# A minibinder against a bacterial four helix bundle protein

The binder covers two helical stretches and an adjoining loop of its target, a bacterial four helix bundle protein. This surface mixes hydrophobic side chains with glutamates, lysines and arginines.

Target sequence: MFRFEELEIWKLSVSYANEMYKLAGAFPQKEMYALADQLRRAAVSISNNIAEGSGGTNKDFSNFLSMAVKSALETVNILYIAENQDYISKEIRLVHYEKAEEIIRKIRSFRNRLAANE

Starting binder, 72 residues in three helices: DKLVKYLRAAIKFLRRAKIDGYEAKKSGKASDQLLDLYAQAIKYFANRIADLITRIANGDEPTEDDAILLLD

Predicted starting complex, target first:
Amino acid sequence: MFRFEELEIWKLSVSYANEMYKLAGAFPQKEMYALADQLRRAAVSISNNIAEGSGGTNKDFSNFLSMAVKSALETVNILYIAENQDYISKEIRLVHYEKAEEIIRKIRSFRNRLAANE
Amino acid sequence: DKLVKYLRAAIKFLRRAKIDGYEAKKSGKASDQLLDLYAQAIKYFANRIADLITRIANGDEPTEDDAILLLD
């Protein structure tokens, strides 16, 4: 079992990526290679950065966690665009916005503990 | 008071999710993914309401996570 497989932030990010794949699938077919593709890529980047960073030094991990936060923020931006285009309702956007915010907070908290202790 | 405000917001969002989901299903044009997202939203707000009712009864303090219900 790799180190990152034990991390709550990694588990949450994989679950979130799966939710973003479902959400991207609800976009019109014209977005398959545009907004939907961008959302899927950004969502997968969250967990990829956590996993990749976990294999390095604490400094390396901290830098990868910052990139994971940026990827999560990118998904939030895409959620707003999707709502404004009427691809998803406000209620759907709020559900996933809350998940993204939770993930960002937990990554930042983990990053802070990493800097303080290791 | 703050938890009661969050409860009212959650009830409002549950109602909207049910209405929008029903209209999407009735239209016959919504994808299965979109209908599943409405079902997910309905479940989410129903669970949030149950949690808020329990926490109000217990006299619990609001959390940072609750504030998102009032962002809009």

Both the structures and the effect of each change on binding are computed, not measured. Each step alters the reference, meaning the best design so far, and is compared with it. All changes are in the binder.

## Helix 2 and its surroundings

Q: What does L37T, in helix 2, do to the starting design?

A: Predicted binding is reduced. Leu37 rests against target Leu23 and Ile92, and the variant cannot be placed reliably. Threonine, smaller and polar, probably suits this hydrophobic spot less well.

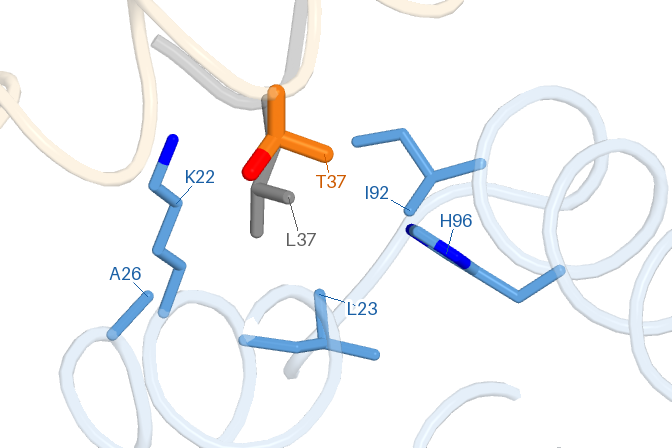
L37T near target Leu23 and Ile92, with the old side chain gray, the new one orange and target residues blue. These views use one predicted model apiece and draw its polar contacts as dashes; the discussion ignores those that don't recur across predictions.

Q: How does L37I compare?

A: It is also disfavored by the calculation, and its position on the target is uncertain. Isoleucine is as hydrophobic as leucine but branches nearer the backbone, suggesting that shape matters here.

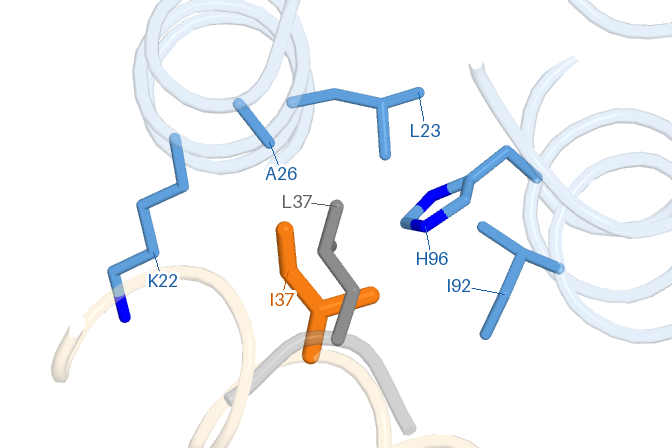
L37I beside target Leu23, Ala26 and Ile92.

Q: What about F45E+D65E, in helices 2 and 3?

A: This is expected to be a much weaker binder. Phe45 lies against target Glu91 and Val95, and Asp65 pairs with target Arg105. No dependable complex emerges. Putting an acid beside target Glu91 seems the harsher change, but neither is tested alone.

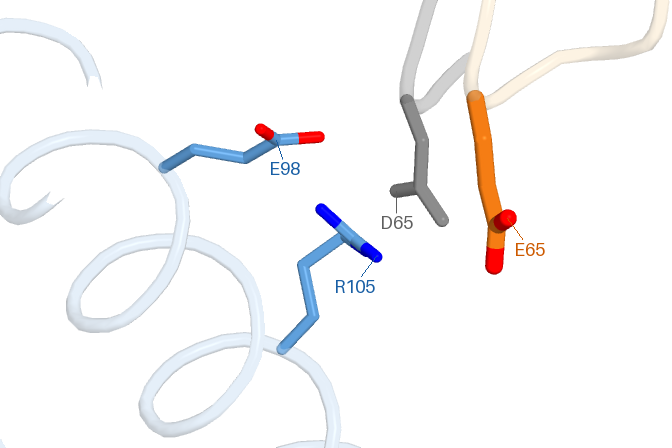
D65E overlaid on the reference pose, near target Glu98 and Arg105.

Q: What happens with D36P, in helix 2?

A: Predicted binding is sharply reduced. Asp36 only grazes target Lys22, so that contact explains little. Proline probably distorts the helix, and the variant has no clear placement.

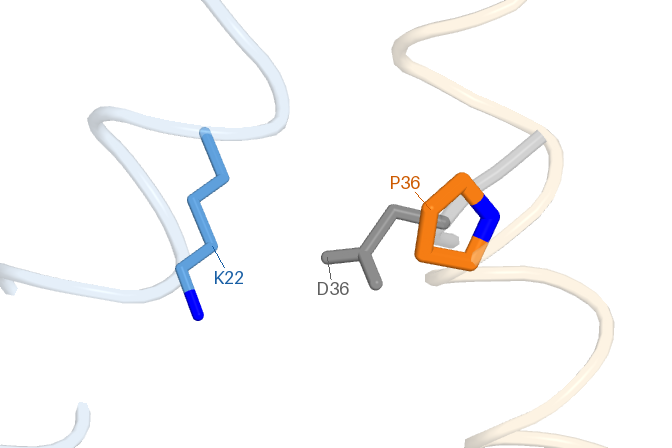
D36P beside target Lys22.

Q: And Q40E, one turn further along?

A: Predicted binding is greatly improved, and this becomes the reference. Gln40 merely brushes target Glu19 and His96, whereas Glu40 lies against target Lys22 and forms a salt bridge with it. The charge pair likely outweighs the loss of binder Ala17's contact with target Glu91.

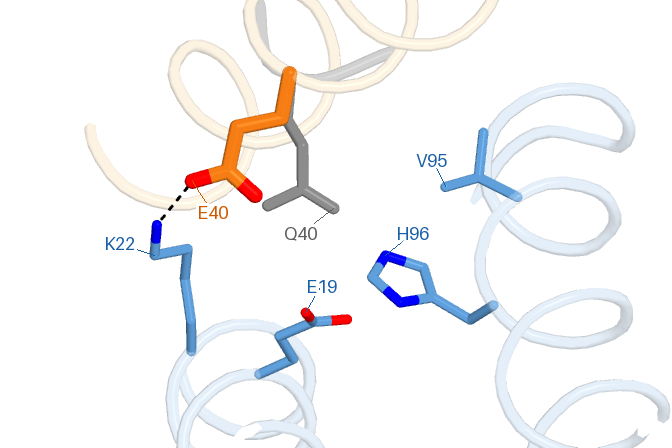
Q40E among target Glu19, Lys22 and His96.

Q: How does L37V+E40T, both in helix 2, fare?

A: It is strongly disfavored by the calculation. In the reference, Leu37 contacts target Lys22, Leu23 and Ile92, and Glu40 pairs with that same lysine. Shorter side chains may fall short of these partners, though the new contacts are unresolved.

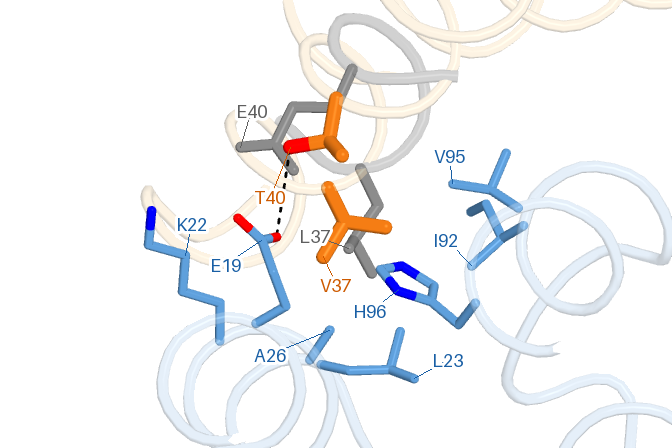
L37V+E40T near target Lys22, Leu23 and Ile92.

Q: What does F45V do in helix 2?

A: It is expected to reduce affinity greatly. Phe45 now covers target Leu94 and Val95, and the variant finds no convincing fit. Valine is hydrophobic but probably cannot replace the ring's broad surface.

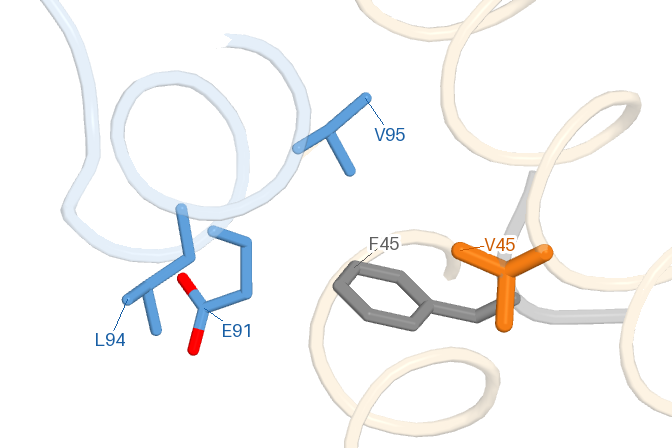
F45V facing target Glu91, Leu94 and Val95.

Q: What follows from A30S+E40T, in a loop and helix 2?

A: Predicted binding is greatly reduced, and the binder's placement is unclear. Ala30 has no regular target partner, while threonine removes the charge facing target Lys22. Both steps containing E40T fare poorly, which implicates the salt bridge without isolating it.

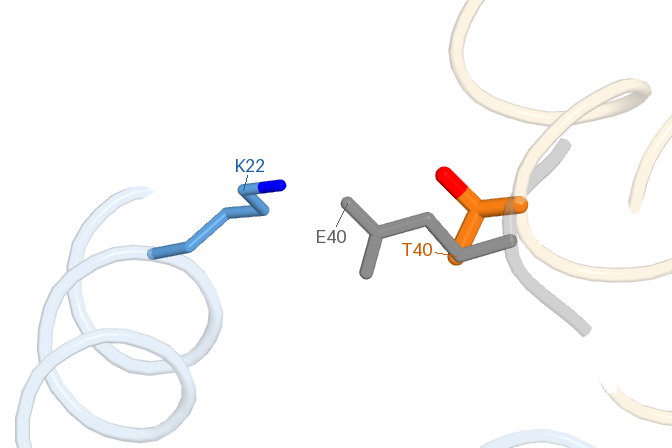
E40T overlaid on the reference pose, beside target Lys22.

## The flanks of the interface

Q: What is the effect of L34A+I68H, in helices 2 and 3?

A: A weaker binder is expected. Leu34 lightly touches target Ala26, Tyr87 and Ile92, and alanine reaches only the first. His68 keeps isoleucine's partners, target Tyr97, Glu98 and Glu101. Lost hydrophobic surface at either position could be responsible.

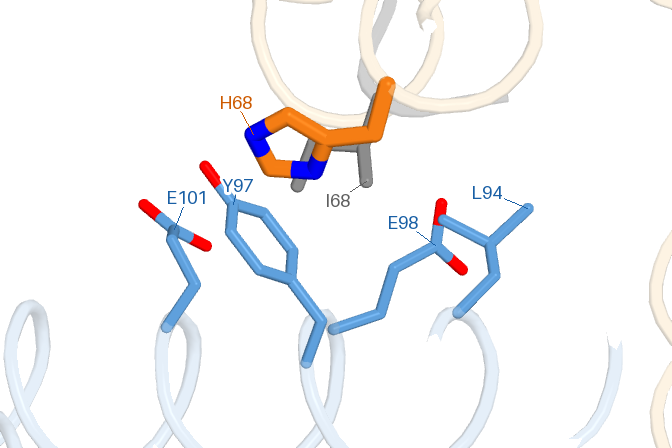
I68H against target Tyr97, Glu98 and Glu101.

Q: How does D20E, in helix 1, turn out?

A: The calculation disfavors it. Glu20 gains a hydrogen bond to target Ser89 but, like aspartate, sits near the negative charge of target Glu91. Binder Asp72 also loses its contact with target Lys90. The new bond apparently does not compensate.

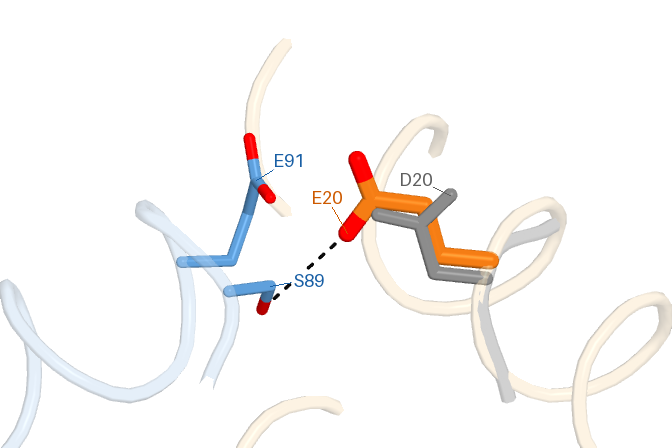
D20E near target Ser89 and Glu91.

Q: What about E23K+D65S, in helices 1 and 3?

A: The pair is expected to enhance affinity, and both changes enter the reference. Position 23 has no lasting target contact before or after. Asp65 bridges to target Arg105 but lies near target Glu101, whereas Ser65 just skims these and target Glu98. Binder Asp72 loosens against target Lys90. Less repulsion from an acidic surface may explain the gain, and either change could contribute.

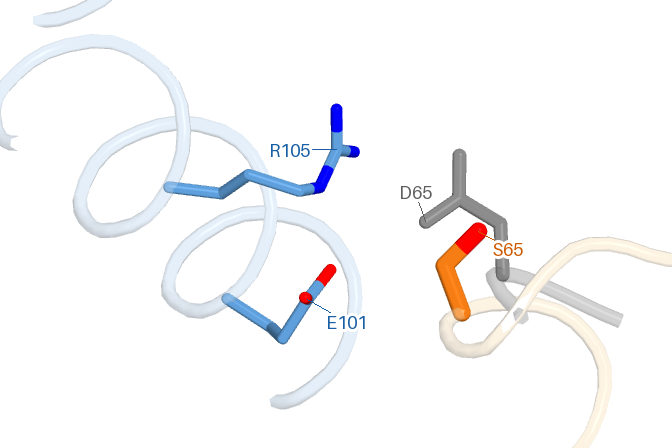
D65S near target Glu101 and Arg105.

## The hydrophobic center and its rim

Q: What does R16K+Y38I, in helices 1 and 2, bring?

A: Predicted binding is much reduced. Arg16 makes only glancing contact with target Glu91, while Tyr38 sits on target Ser89 and Ile92. Losing the ring is the likelier cause, but the changes come together and yield no trustworthy complex.

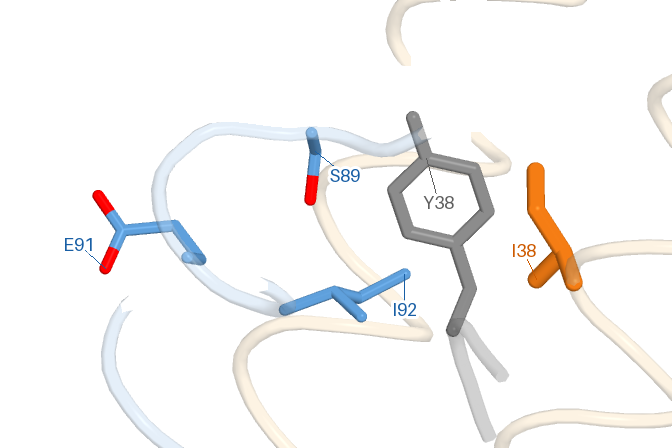
Y38I beside target Ser89, Glu91 and Ile92.

Q: How does F45M, in helix 2, fare?

A: The calculation strongly disfavors it. Phe45 spans target Glu91, Leu94 and Val95. Methionine holds none of them consistently, although binder Ala17 regains contact with target Glu91. Together with the other variants here, this suggests a need for a large, rigid ring.

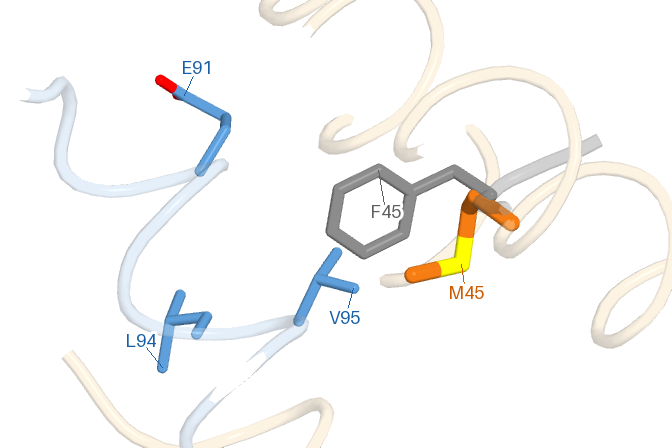
F45M facing target Glu91, Leu94 and Val95.

Q: And E40W+D72W, in helix 2 and at the binder's C-terminus?

A: A far weaker binder is expected. Trp40 cannot form glutamate's salt bridge with target Lys22, and Trp72 adds bulk where aspartate scarcely reaches target Lys90. The new arrangement is uncertain, but the result fits a preference for an acid at position 40.

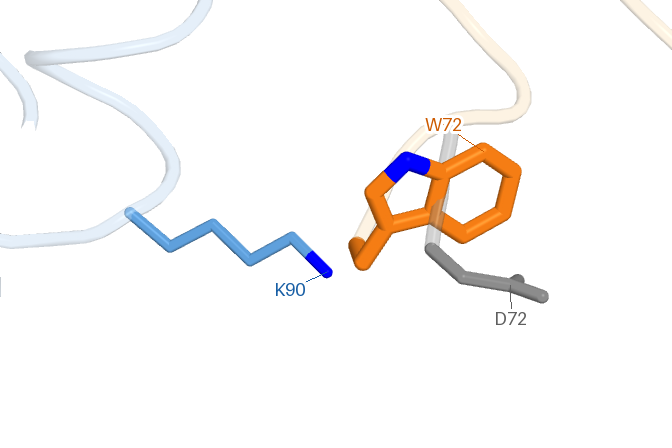
D72W overlaid on the reference pose, near target Lys90.

Q: What does L69V do in helix 3?

A: Predicted binding is essentially unchanged, and the reference stays. Leucine brushes target Leu94 and valine brushes target Glu98, so this position seems to contribute little.

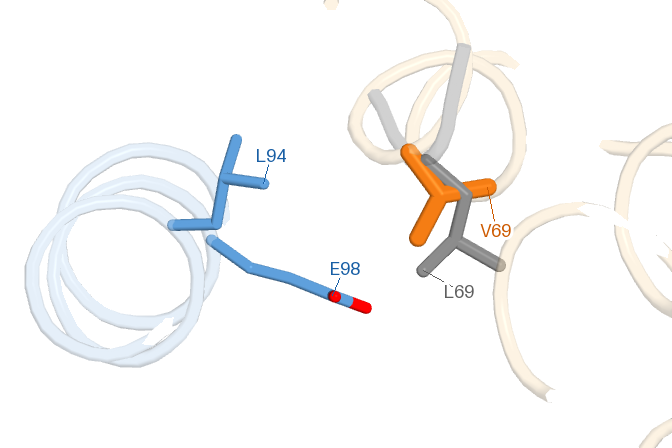
L69V near target Leu94 and Glu98.

Q: What comes of L37M, in helix 2?

A: It is expected to reduce affinity. Methionine keeps leucine's contacts with target Lys22, Leu23 and Ile92, but binder Gln33 loses target Ala26 and binder Tyr38 loses target Ser89. The longer side chain may nudge its neighbors out of place.

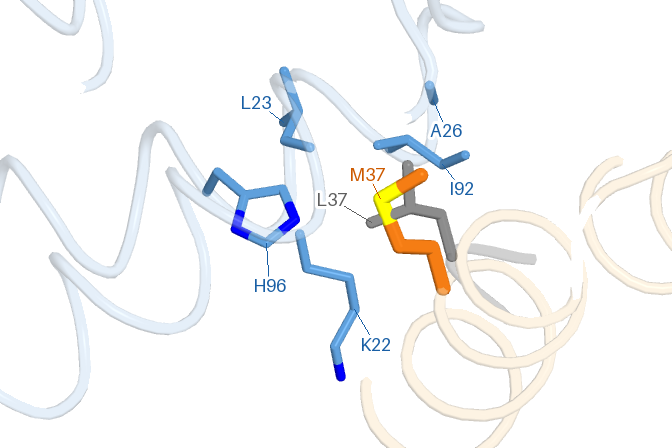
L37M against target Lys22, Leu23 and Ile92.

## Helix 1 opposite target Glu91

Q: What is the effect of A17K?

A: Predicted binding is greatly reduced. Ala17 just reaches target Glu91, so lysine might seem a good charge partner, yet the variant has no well-defined placement. There may be too little room for a long side chain.

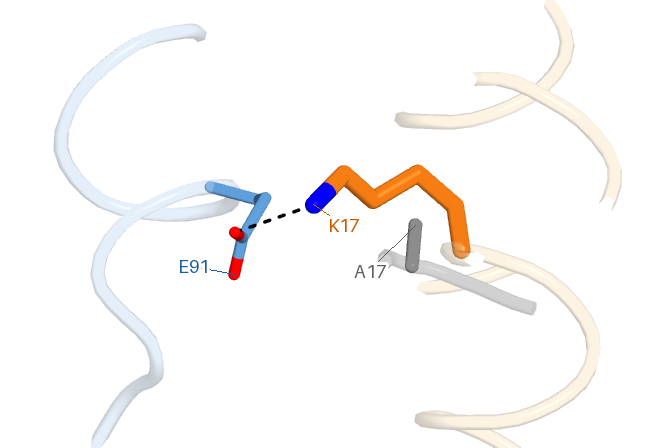
A17K beside target Glu91.

Q: What is the effect of F13H, one turn earlier?

A: It is favored by the calculation and becomes the reference. Phe13 leans on target Lys90, Glu91 and Leu94. Histidine gives up the lysine, keeps the other two and adds a hydrogen bond to target Glu91, which phenylalanine cannot make. Binder Ala17 and Leu71 also settle against target Glu91 and Leu94, respectively. These gains probably outweigh binder Glu64 approaching the like charge of target Glu101.

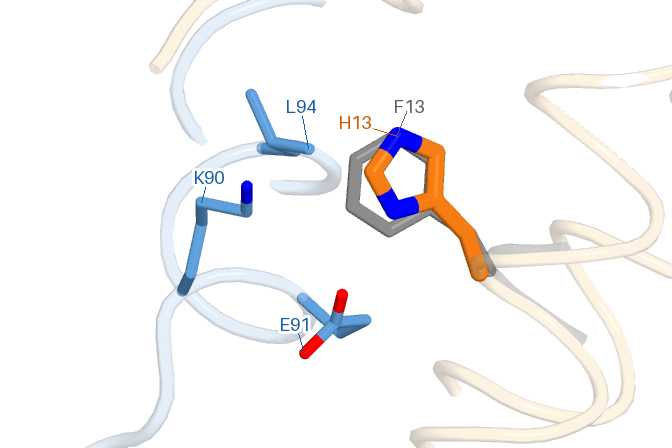
F13H near target Lys90, Glu91 and Leu94.

## The whole interface

The best design of the series carries F13H+E23K+Q40E+D65S. It is expected to be a much stronger binder than the start, and its interface is predicted with confidence.

Final sequence: DKLVKYLRAAIKHLRRAKIDGYKAKKSGKASDQLLDLYAEAIKYFANRIADLITRIANGDEPTESDAILLLD

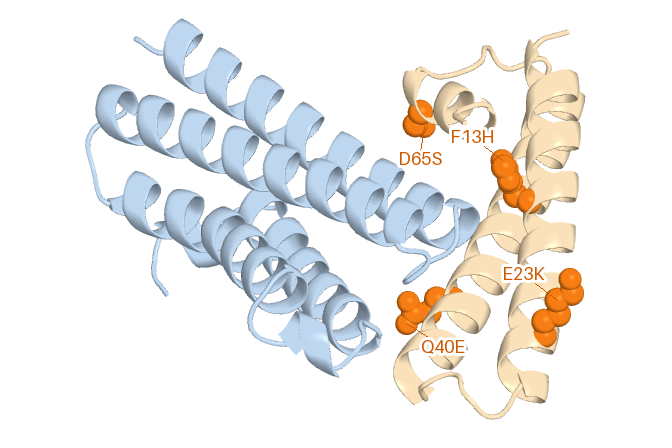
The final complex, with the target pale blue, the binder pale orange and side chains that differ from the start as orange spheres.

The predictions favor a closely fitted hydrophobic center on helix 2: leucine at 37 against target Leu23 and Ile92, phenylalanine at 45 over target Leu94 and Val95, and probably tyrosine at 38. Binder Ile68 and Leu71 extend this cover to target Tyr97.

Around the center, they favor matched polar partners: glutamate at 40 for target Lys22, and histidine at 13 for target Glu91. Binder Tyr44 and Arg48 also bond to target Glu98, though neither is varied. Neutral Ser65 and positive Lys23 are favored as a pair, and position 17 appears to need a small residue.

The calculations argue against proline at 36, lysine at 17, a longer acid at 20 and, judging from combined changes, losing the charge at 40. They also argue against treating hydrophobic residues as interchangeable at 37 and 45, where every replacement tried is disfavored.